Substitutions in a nanobody against 4a-hydroxytetrahydrobiopterin dehydratase

The nanobody covered a surface formed by a helix near the target's N-terminus, the loop after it and the edge of a neighbouring β-sheet. The target was 4a-hydroxytetrahydrobiopterin dehydratase from the Bacteroidota/Chlorobiota group. All structures were computer models, and the effects on binding were predicted from them, not measured.

Target sequence: MDKLPEEEIKRLLTELPGWEYDGKSIKKIFSAKNYPAAMGFVTAIGGICQRKNHHPDFILMKFREIEVSFSTHSAGGITEKDIEIAKELENLPL

Starting nanobody: DVQLQESGGGLVQAGGSLRLSCAASGSVSDFLEMGWWRQAPGKEREFVARISRRGIILLADSVKGRFTISIDSAENTLALQMNRLKPEDTAVYYCFAYRNQYYWGQGTQVTVSS

Predicted structure:
Amino acid sequence: MDKLPEEEIKRLLTELPGWEYDGKSIKKIFSAKNYPAAMGFVTAIGGICQRKNHHPDFILMKFREIEVSFSTHSAGGITEKDIEIAKELENLPL
Amino acid sequence: DVQLQESGGGLVQAGGSLRLSCAASGSVSDFLEMGWWRQAPGKEREFVARISRRGIILLADSVKGRFTISIDSAENTLALQMNRLKPEDTAVYYCFAYRNQYYWGQGTQVTVSS
Repeated sequence: MDKLPEEEIKRLLTELPGWEYDGKSIKKIFSAKNYPAAMGFVTAIGGICQRKNHHPDFILMKFREIEVSFSTHSAGGITEKDIEIAKELENLPL
Repeated sequence: DVQLQESGGGLVQAGGSLRLSCAASGSVSDFLEMGWWRQAPGKEREFVARISRRGIILLADSVKGRFTISIDSAENTLALQMNRLKPEDTAVYYCFAYRNQYYWGQGTQVTVSS
């Protein structure tokens, strides 16, 4: 799976609210209602990523805020795998 | 609860400029992102621009080079500077903000006459 050109990444992100491209990865900060909801959300991310065999660069939990970062290291950039995971995460209850 | 109020809409001739503002009842620094969508009569809503808490900006291709989005923390407002307006920019413009959910304003009408 080949890395996406920057302009294509930006176009795709217009349909993914809150997702940012920083030149290396795509990222979003999710904000949960409370700490248990944040823990549940992190667990759900783990399940989706394991099922898709595609894992984040990191998951950073700061109380109720969860930041995730995705890239495809083998491609040296962002691929359709990263975009598909972002779309799946948007379907999770928070 | 968060309330957003747009202002600055109006009637302008093609080639003109308008500046939209969005006032928030809470501090703009508390939102993870803010932005604008628009909807013309009988059309689906369309993404216009957004800015994240870290200052990362995304613009729709249709407005790139013409519109500028910014946050004024001192005035606690989100702004959209719209230059070189075209009749195709005619729409109701909605401010949005994200914290733990998305909040929307009531919209402000922008009409660009040819």

Residues were numbered sequentially along each chain, without an antibody numbering scheme. At the start, the binder's CDR2 lay across the target's helix and loop, while CDR1 and CDR3 reached the loop and the sheet. Framework residue F47 rested on target T14, and framework K64 formed a salt bridge with target E7. Each variant carried one substitution in the running best, initially the starting nanobody, and was compared with it.

N100D, in CDR3, left predicted affinity essentially unchanged. Asparagine and aspartate both only grazed target S31, so the added negative charge apparently had little to interact with. The substitution was not kept.

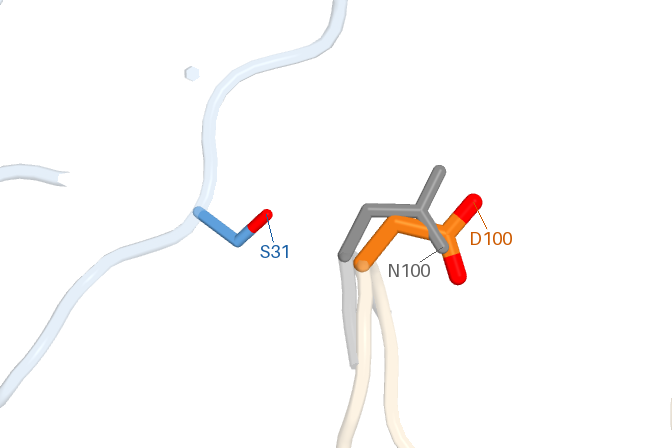
N100D beside target S31, with the old side chain in gray, the new one in orange and target residues in blue, as in all the close-ups. The close-ups each come from a single predicted structure, whose polar contacts are dashed; the discussion ignores those that don't recur across predictions.

With L58N, in CDR2, predicted affinity fell. The leucine had packed against K10, L13 and T14 of the target helix, whereas the variant could not be placed with confidence. A polar amide was probably a poor partner for the nonpolar parts of those side chains.

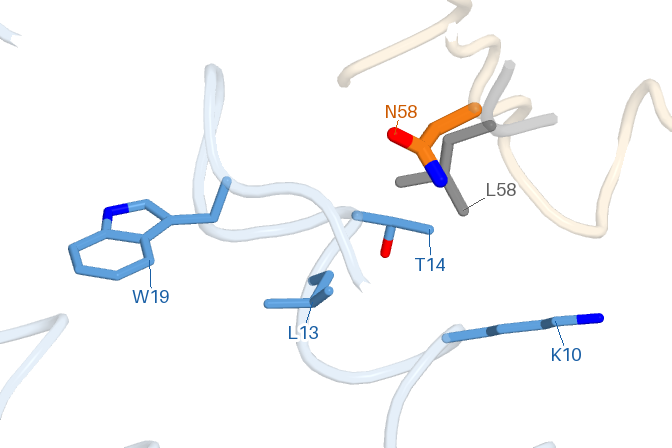
L58N with target K10, L13, T14 and W19.

The L58S variant was also predicted to bind more weakly, and its position on the target was uncertain. Serine is both smaller and more polar than leucine. Together with the asparagine result, this suggested that the helix was best covered by a hydrophobic side chain, and L58 stayed.

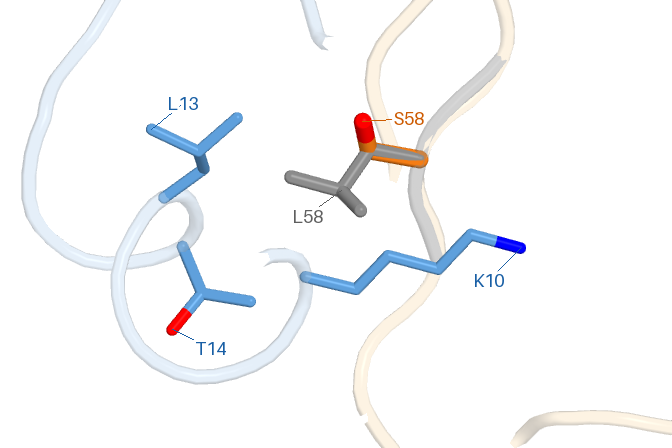
L58S laid onto the earlier design's pose, with target K10, L13 and T14.

Y102R, in CDR3, made little difference to predicted affinity. The tyrosine had packed on target P17 and hydrogen-bonded to its backbone, while the arginine only brushed T14 and P17. Binder E33 and Y98 gained packing on the proline as R50 lost it, which may have compensated. Binder R54 lost its salt bridge to target E20 and approached the like-charged K27, and binder L58 lost contact with target L13. The tyrosine was retained.

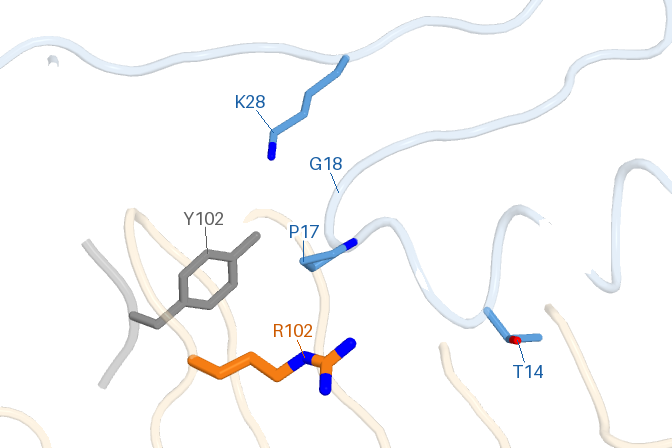
Y102R with target T14, P17, G18 and K28.

Predicted affinity dropped with Y98W, also in CDR3. The tyrosine had hydrogen-bonded to the backbone of target S31, and no reliable binding mode emerged for the tryptophan variant. Its larger, rigid ring may have fitted poorly at the edge of the sheet, and it was discarded.

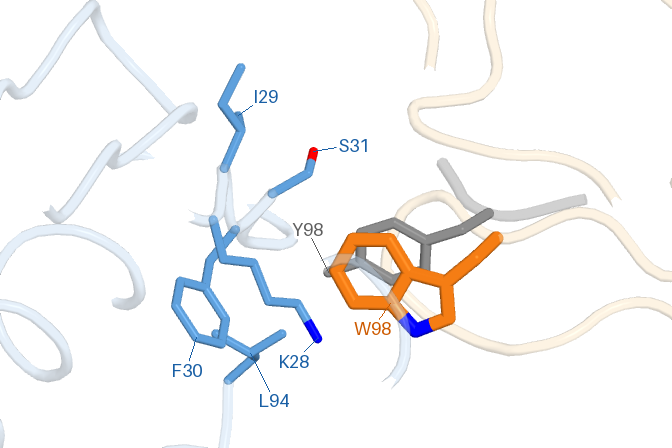
Y98W with target K28, I29, F30, S31 and L94.

Y102F was predicted to bind about as tightly as the running best. Phenylalanine kept the packing on target P17 but lacked the hydroxyl for the backbone hydrogen bond, which therefore seemed dispensable. Binder E33 and Y98 again gained contact with P17 as R50 lost it, and Y98 moved its hydrogen bond from target S31 to K28. The salt bridge from binder R54 to target E20 also disappeared. The starting design remained the running best.

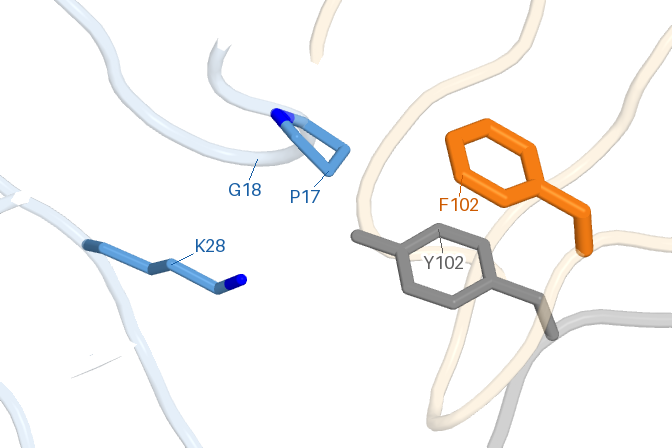
Y102F with target P17, G18 and K28.

S52G, in CDR2, raised predicted affinity. The serine had hydrogen-bonded to target E20, which the glycine hardly reached, but the backbone of binder R54 now bonded to that glutamate. Binder L32 gained packing on target G18, and E33 on P17. In exchange, binder R50 lost its packing on P17, and Y98 and Y102 lost their hydrogen bonds to the target backbone. Removing the side chain may have let CDR2 settle more favorably around E20. This variant became the running best.

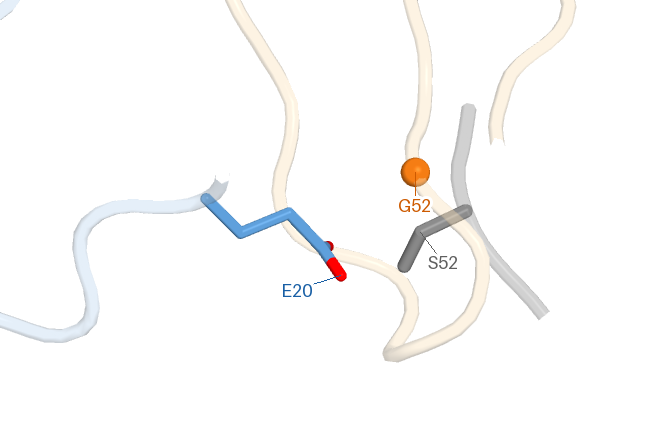
S52G with target E20.

The L58I variant was predicted to bind more tightly. In the running best, the leucine packed on target K10 and T14, whereas the isoleucine packed only on K10, so the contacts did not explain the gain. Isoleucine did preserve the hydrophobic character that asparagine and serine had lacked, and its β-branched shape may have suited the binder's local backbone. It was carried forward alongside S52G.

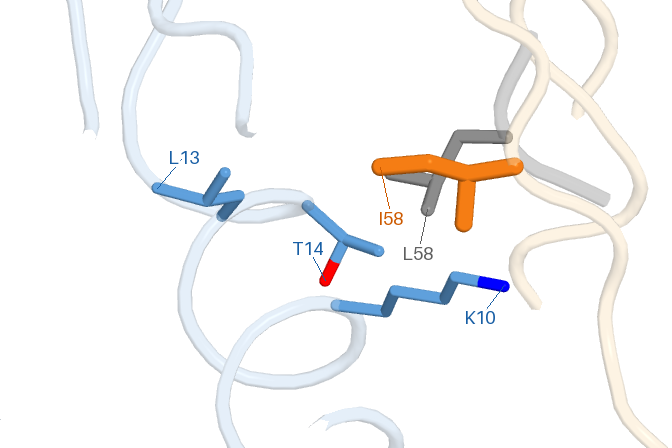
L58I with target K10, L13 and T14.

When Y98W was tried on this updated design, predicted affinity fell sharply. Here the tyrosine packed on target P17 and hydrogen-bonded to K28, and the tryptophan variant again had no dependable placement. Losses in both backgrounds pointed to a poor fit for the bulky indole, so Y98 stayed.

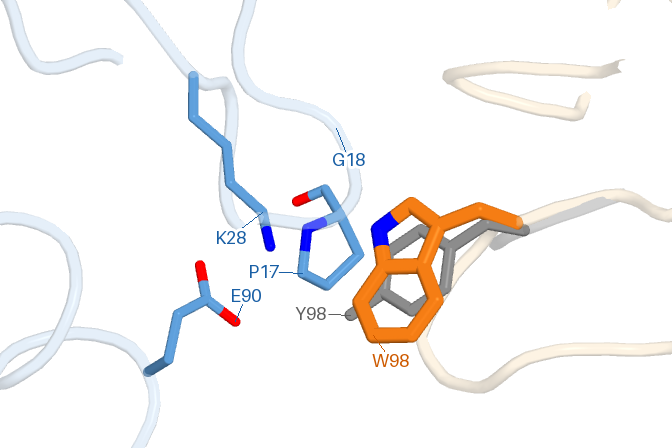
Y98W laid onto the earlier design's pose, with target P17, G18, K28 and E90.

R50V, in CDR2, caused a large fall in predicted affinity. The arginine had hydrogen-bonded to the backbone of target L13, L16 and W19, where the helix gives way to the loop. Valine has neither the reach nor the hydrogen-bond donors to do this, which probably explained why the modelled complex became uncertain. The arginine was kept.

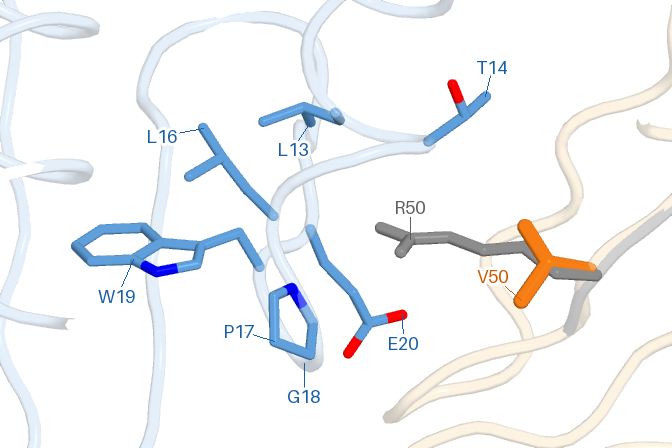
R50V laid onto the earlier design's pose, with target L13, T14 and L16 through E20.

The R53T variant, also in CDR2, was predicted to bind far more weakly and could not be positioned reliably. The arginine made only marginal contact with target E20 in the running best, too little to account for such a loss. It had formed a salt bridge with target E65 in the starting design, so its positive charge may still have mattered near these acidic residues. R53 was left in place.

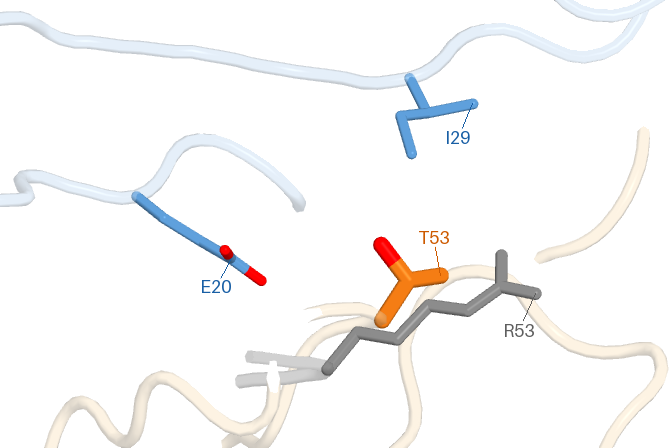
R53T with target E20 and I29.

With N100I, predicted affinity fell steeply, and the binding mode was unresolved. The asparagine had scarcely touched target S31, so lost contacts offered no explanation. Because the similarly shaped aspartate had been tolerated earlier, the branched, hydrophobic isoleucine may instead have disturbed the conformation of CDR3. It was not adopted.

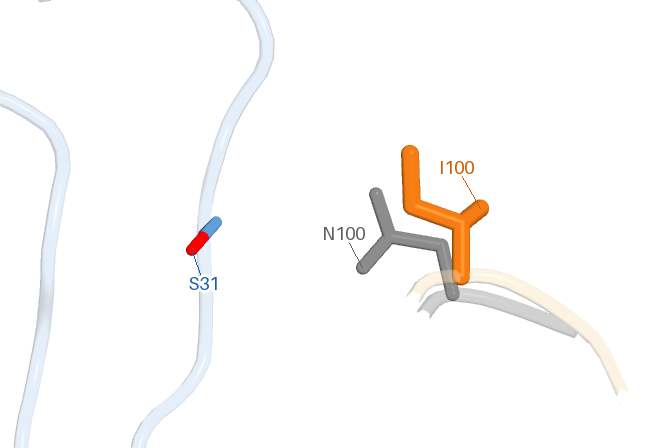
N100I laid onto the earlier design's pose, with target S31.

G52L greatly lowered predicted affinity. The glycine had been only just in contact with target E20, and the leucine variant had no well-defined position. With glycine favored over serine and leucine far behind glycine, the likely reading was that this site had little room for a side chain. G52 remained.

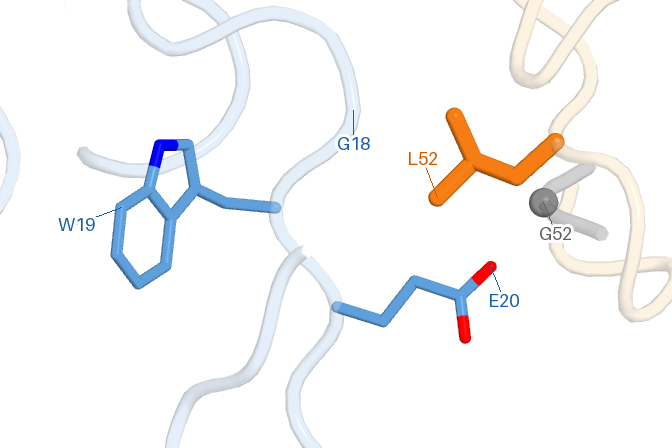
G52L with target G18, W19 and E20.

Predicted affinity held roughly steady with Y98R. The tyrosine's packing on target P17 and hydrogen bond to K28 gave way to a hydrogen bond with the backbone of I29, at the cost of placing a positive charge near K28. Elsewhere, binder R50 gained packing on target P17 and G18, and binder R53 regained its salt bridge to target E65. The contacts that binder L32, E33 and R54 had acquired with S52G were lost. These changes seemed to cancel, and the flexible arginine may have adapted where tryptophan could not. The running best did not change.

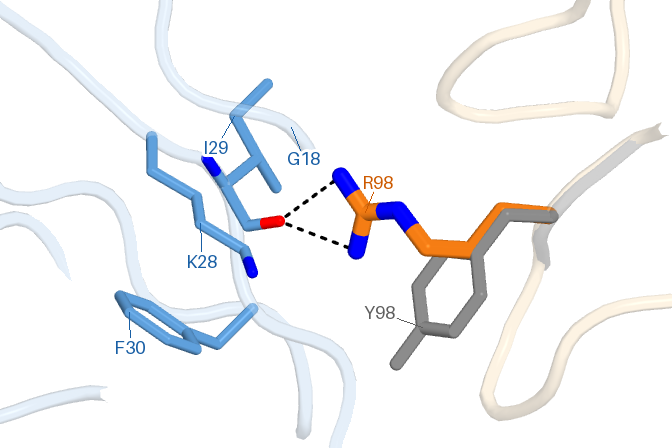
Y98R with the old binder laid onto the new pose, showing target G18, K28, I29 and F30.

The R50L variant was predicted to bind much more weakly, with no trustworthy model of the complex. Leucine is longer than valine but equally unable to replace the arginine's hydrogen bonds to the backbone of target L13, L16 and W19. Both results suggested that hydrophobic bulk could not stand in for this polar anchor, and R50 was retained.

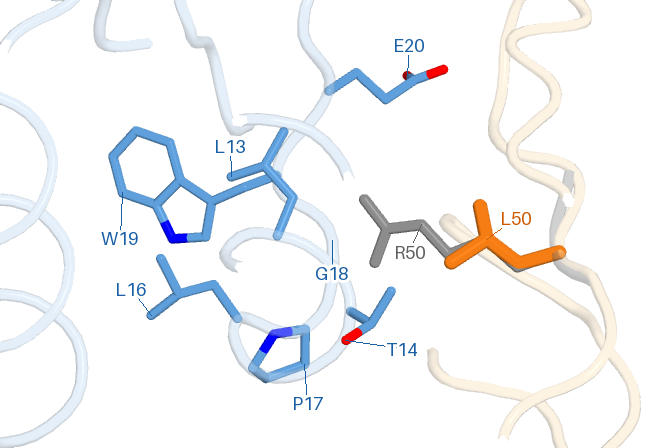
R50L laid onto the earlier design's pose, with target L13, T14 and L16 through E20.

Y102N brought a marked fall in predicted affinity. The tyrosine had packed on target P17, and the asparagine variant could not be placed reliably. Phenylalanine and arginine had both been tolerated in the starting design, the latter with little target contact. The position may therefore have needed a large side chain more than an aromatic one specifically. Y102 stayed.

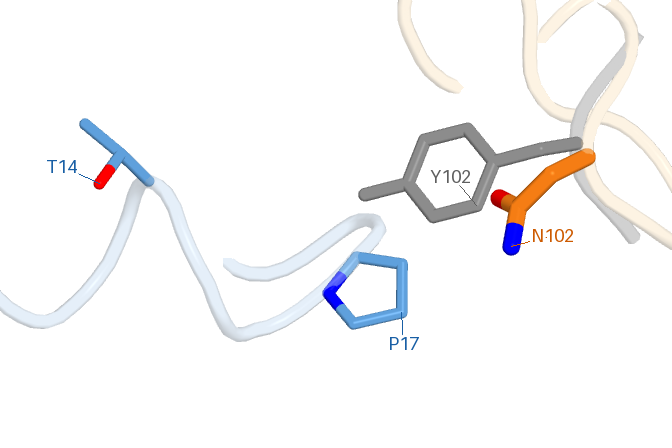
Y102N laid onto the earlier design's pose, with target T14 and P17.

With I56F, in CDR2, predicted affinity rose sharply. The isoleucine had packed on target E20 and D22. Phenylalanine gave up D22 but packed on K10, L13, E20 and Y21, and kept the hydrogen bond from its own backbone to E20. The backbone of binder G55 also bonded to E20, while binder I58 gained packing on target L13, and Y98 on G18. The broad ring probably covered nonpolar surface between the helix and loop that isoleucine had been unable to reach. This variant became the running best.

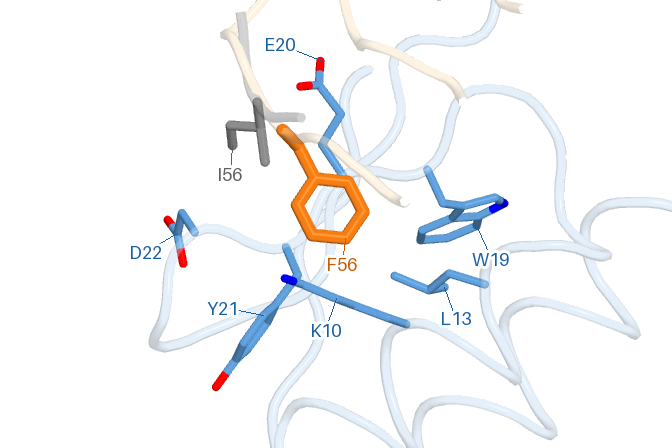
I56F with target K10, L13, W19, E20, Y21 and D22.

The best design overall combined S52G+I56F+L58I, all in CDR2. It was predicted to bind far more tightly than the starting nanobody, and its interface was modelled with confidence.

Final nanobody: DVQLQESGGGLVQAGGSLRLSCAASGSVSDFLEMGWWRQAPGKEREFVARIGRRGFIILADSVKGRFTISIDSAENTLALQMNRLKPEDTAVYYCFAYRNQYYWGQGTQVTVSS

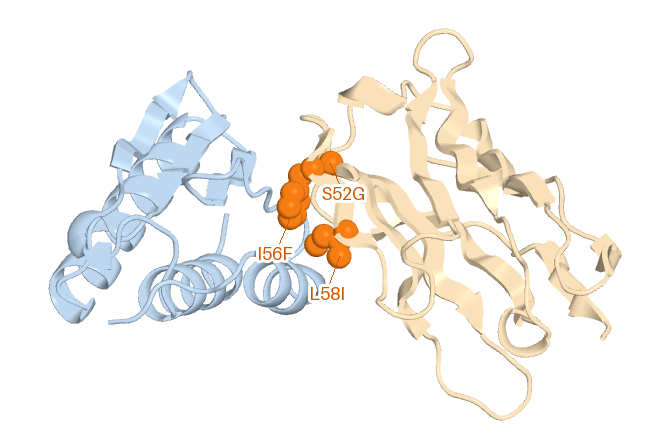
The whole final complex, with the target in pale blue, the binder in pale orange and the side chains that differ from the start as orange spheres.

Overall, the predictions favored a binder that gripped the target's helix and following loop through CDR2. They favored arginine at binder position 50 to bond with the backbone of target L13, L16 and W19, an aromatic ring at 56 against target K10, L13 and Y21, and a hydrophobic side chain at 58, preferably isoleucine. Glycine was preferred at 52, next to the stretch from R53 to F56 whose backbone bonded to target E20. Arginine was favored over threonine at 53, though the reason was unclear. Binder L32, E33, F47, R54 and K64 made supporting contacts, including the salt bridge from R54 to target E67, but were not varied.

In CDR3, the predictions allowed tyrosine or arginine at 98, asparagine or aspartate at 100, and a large side chain at 102 near target P17. They disfavored aliphatic replacements at 50, bulk at 52, small polar residues at 58, tryptophan at 98, isoleucine at 100 and asparagine at 102.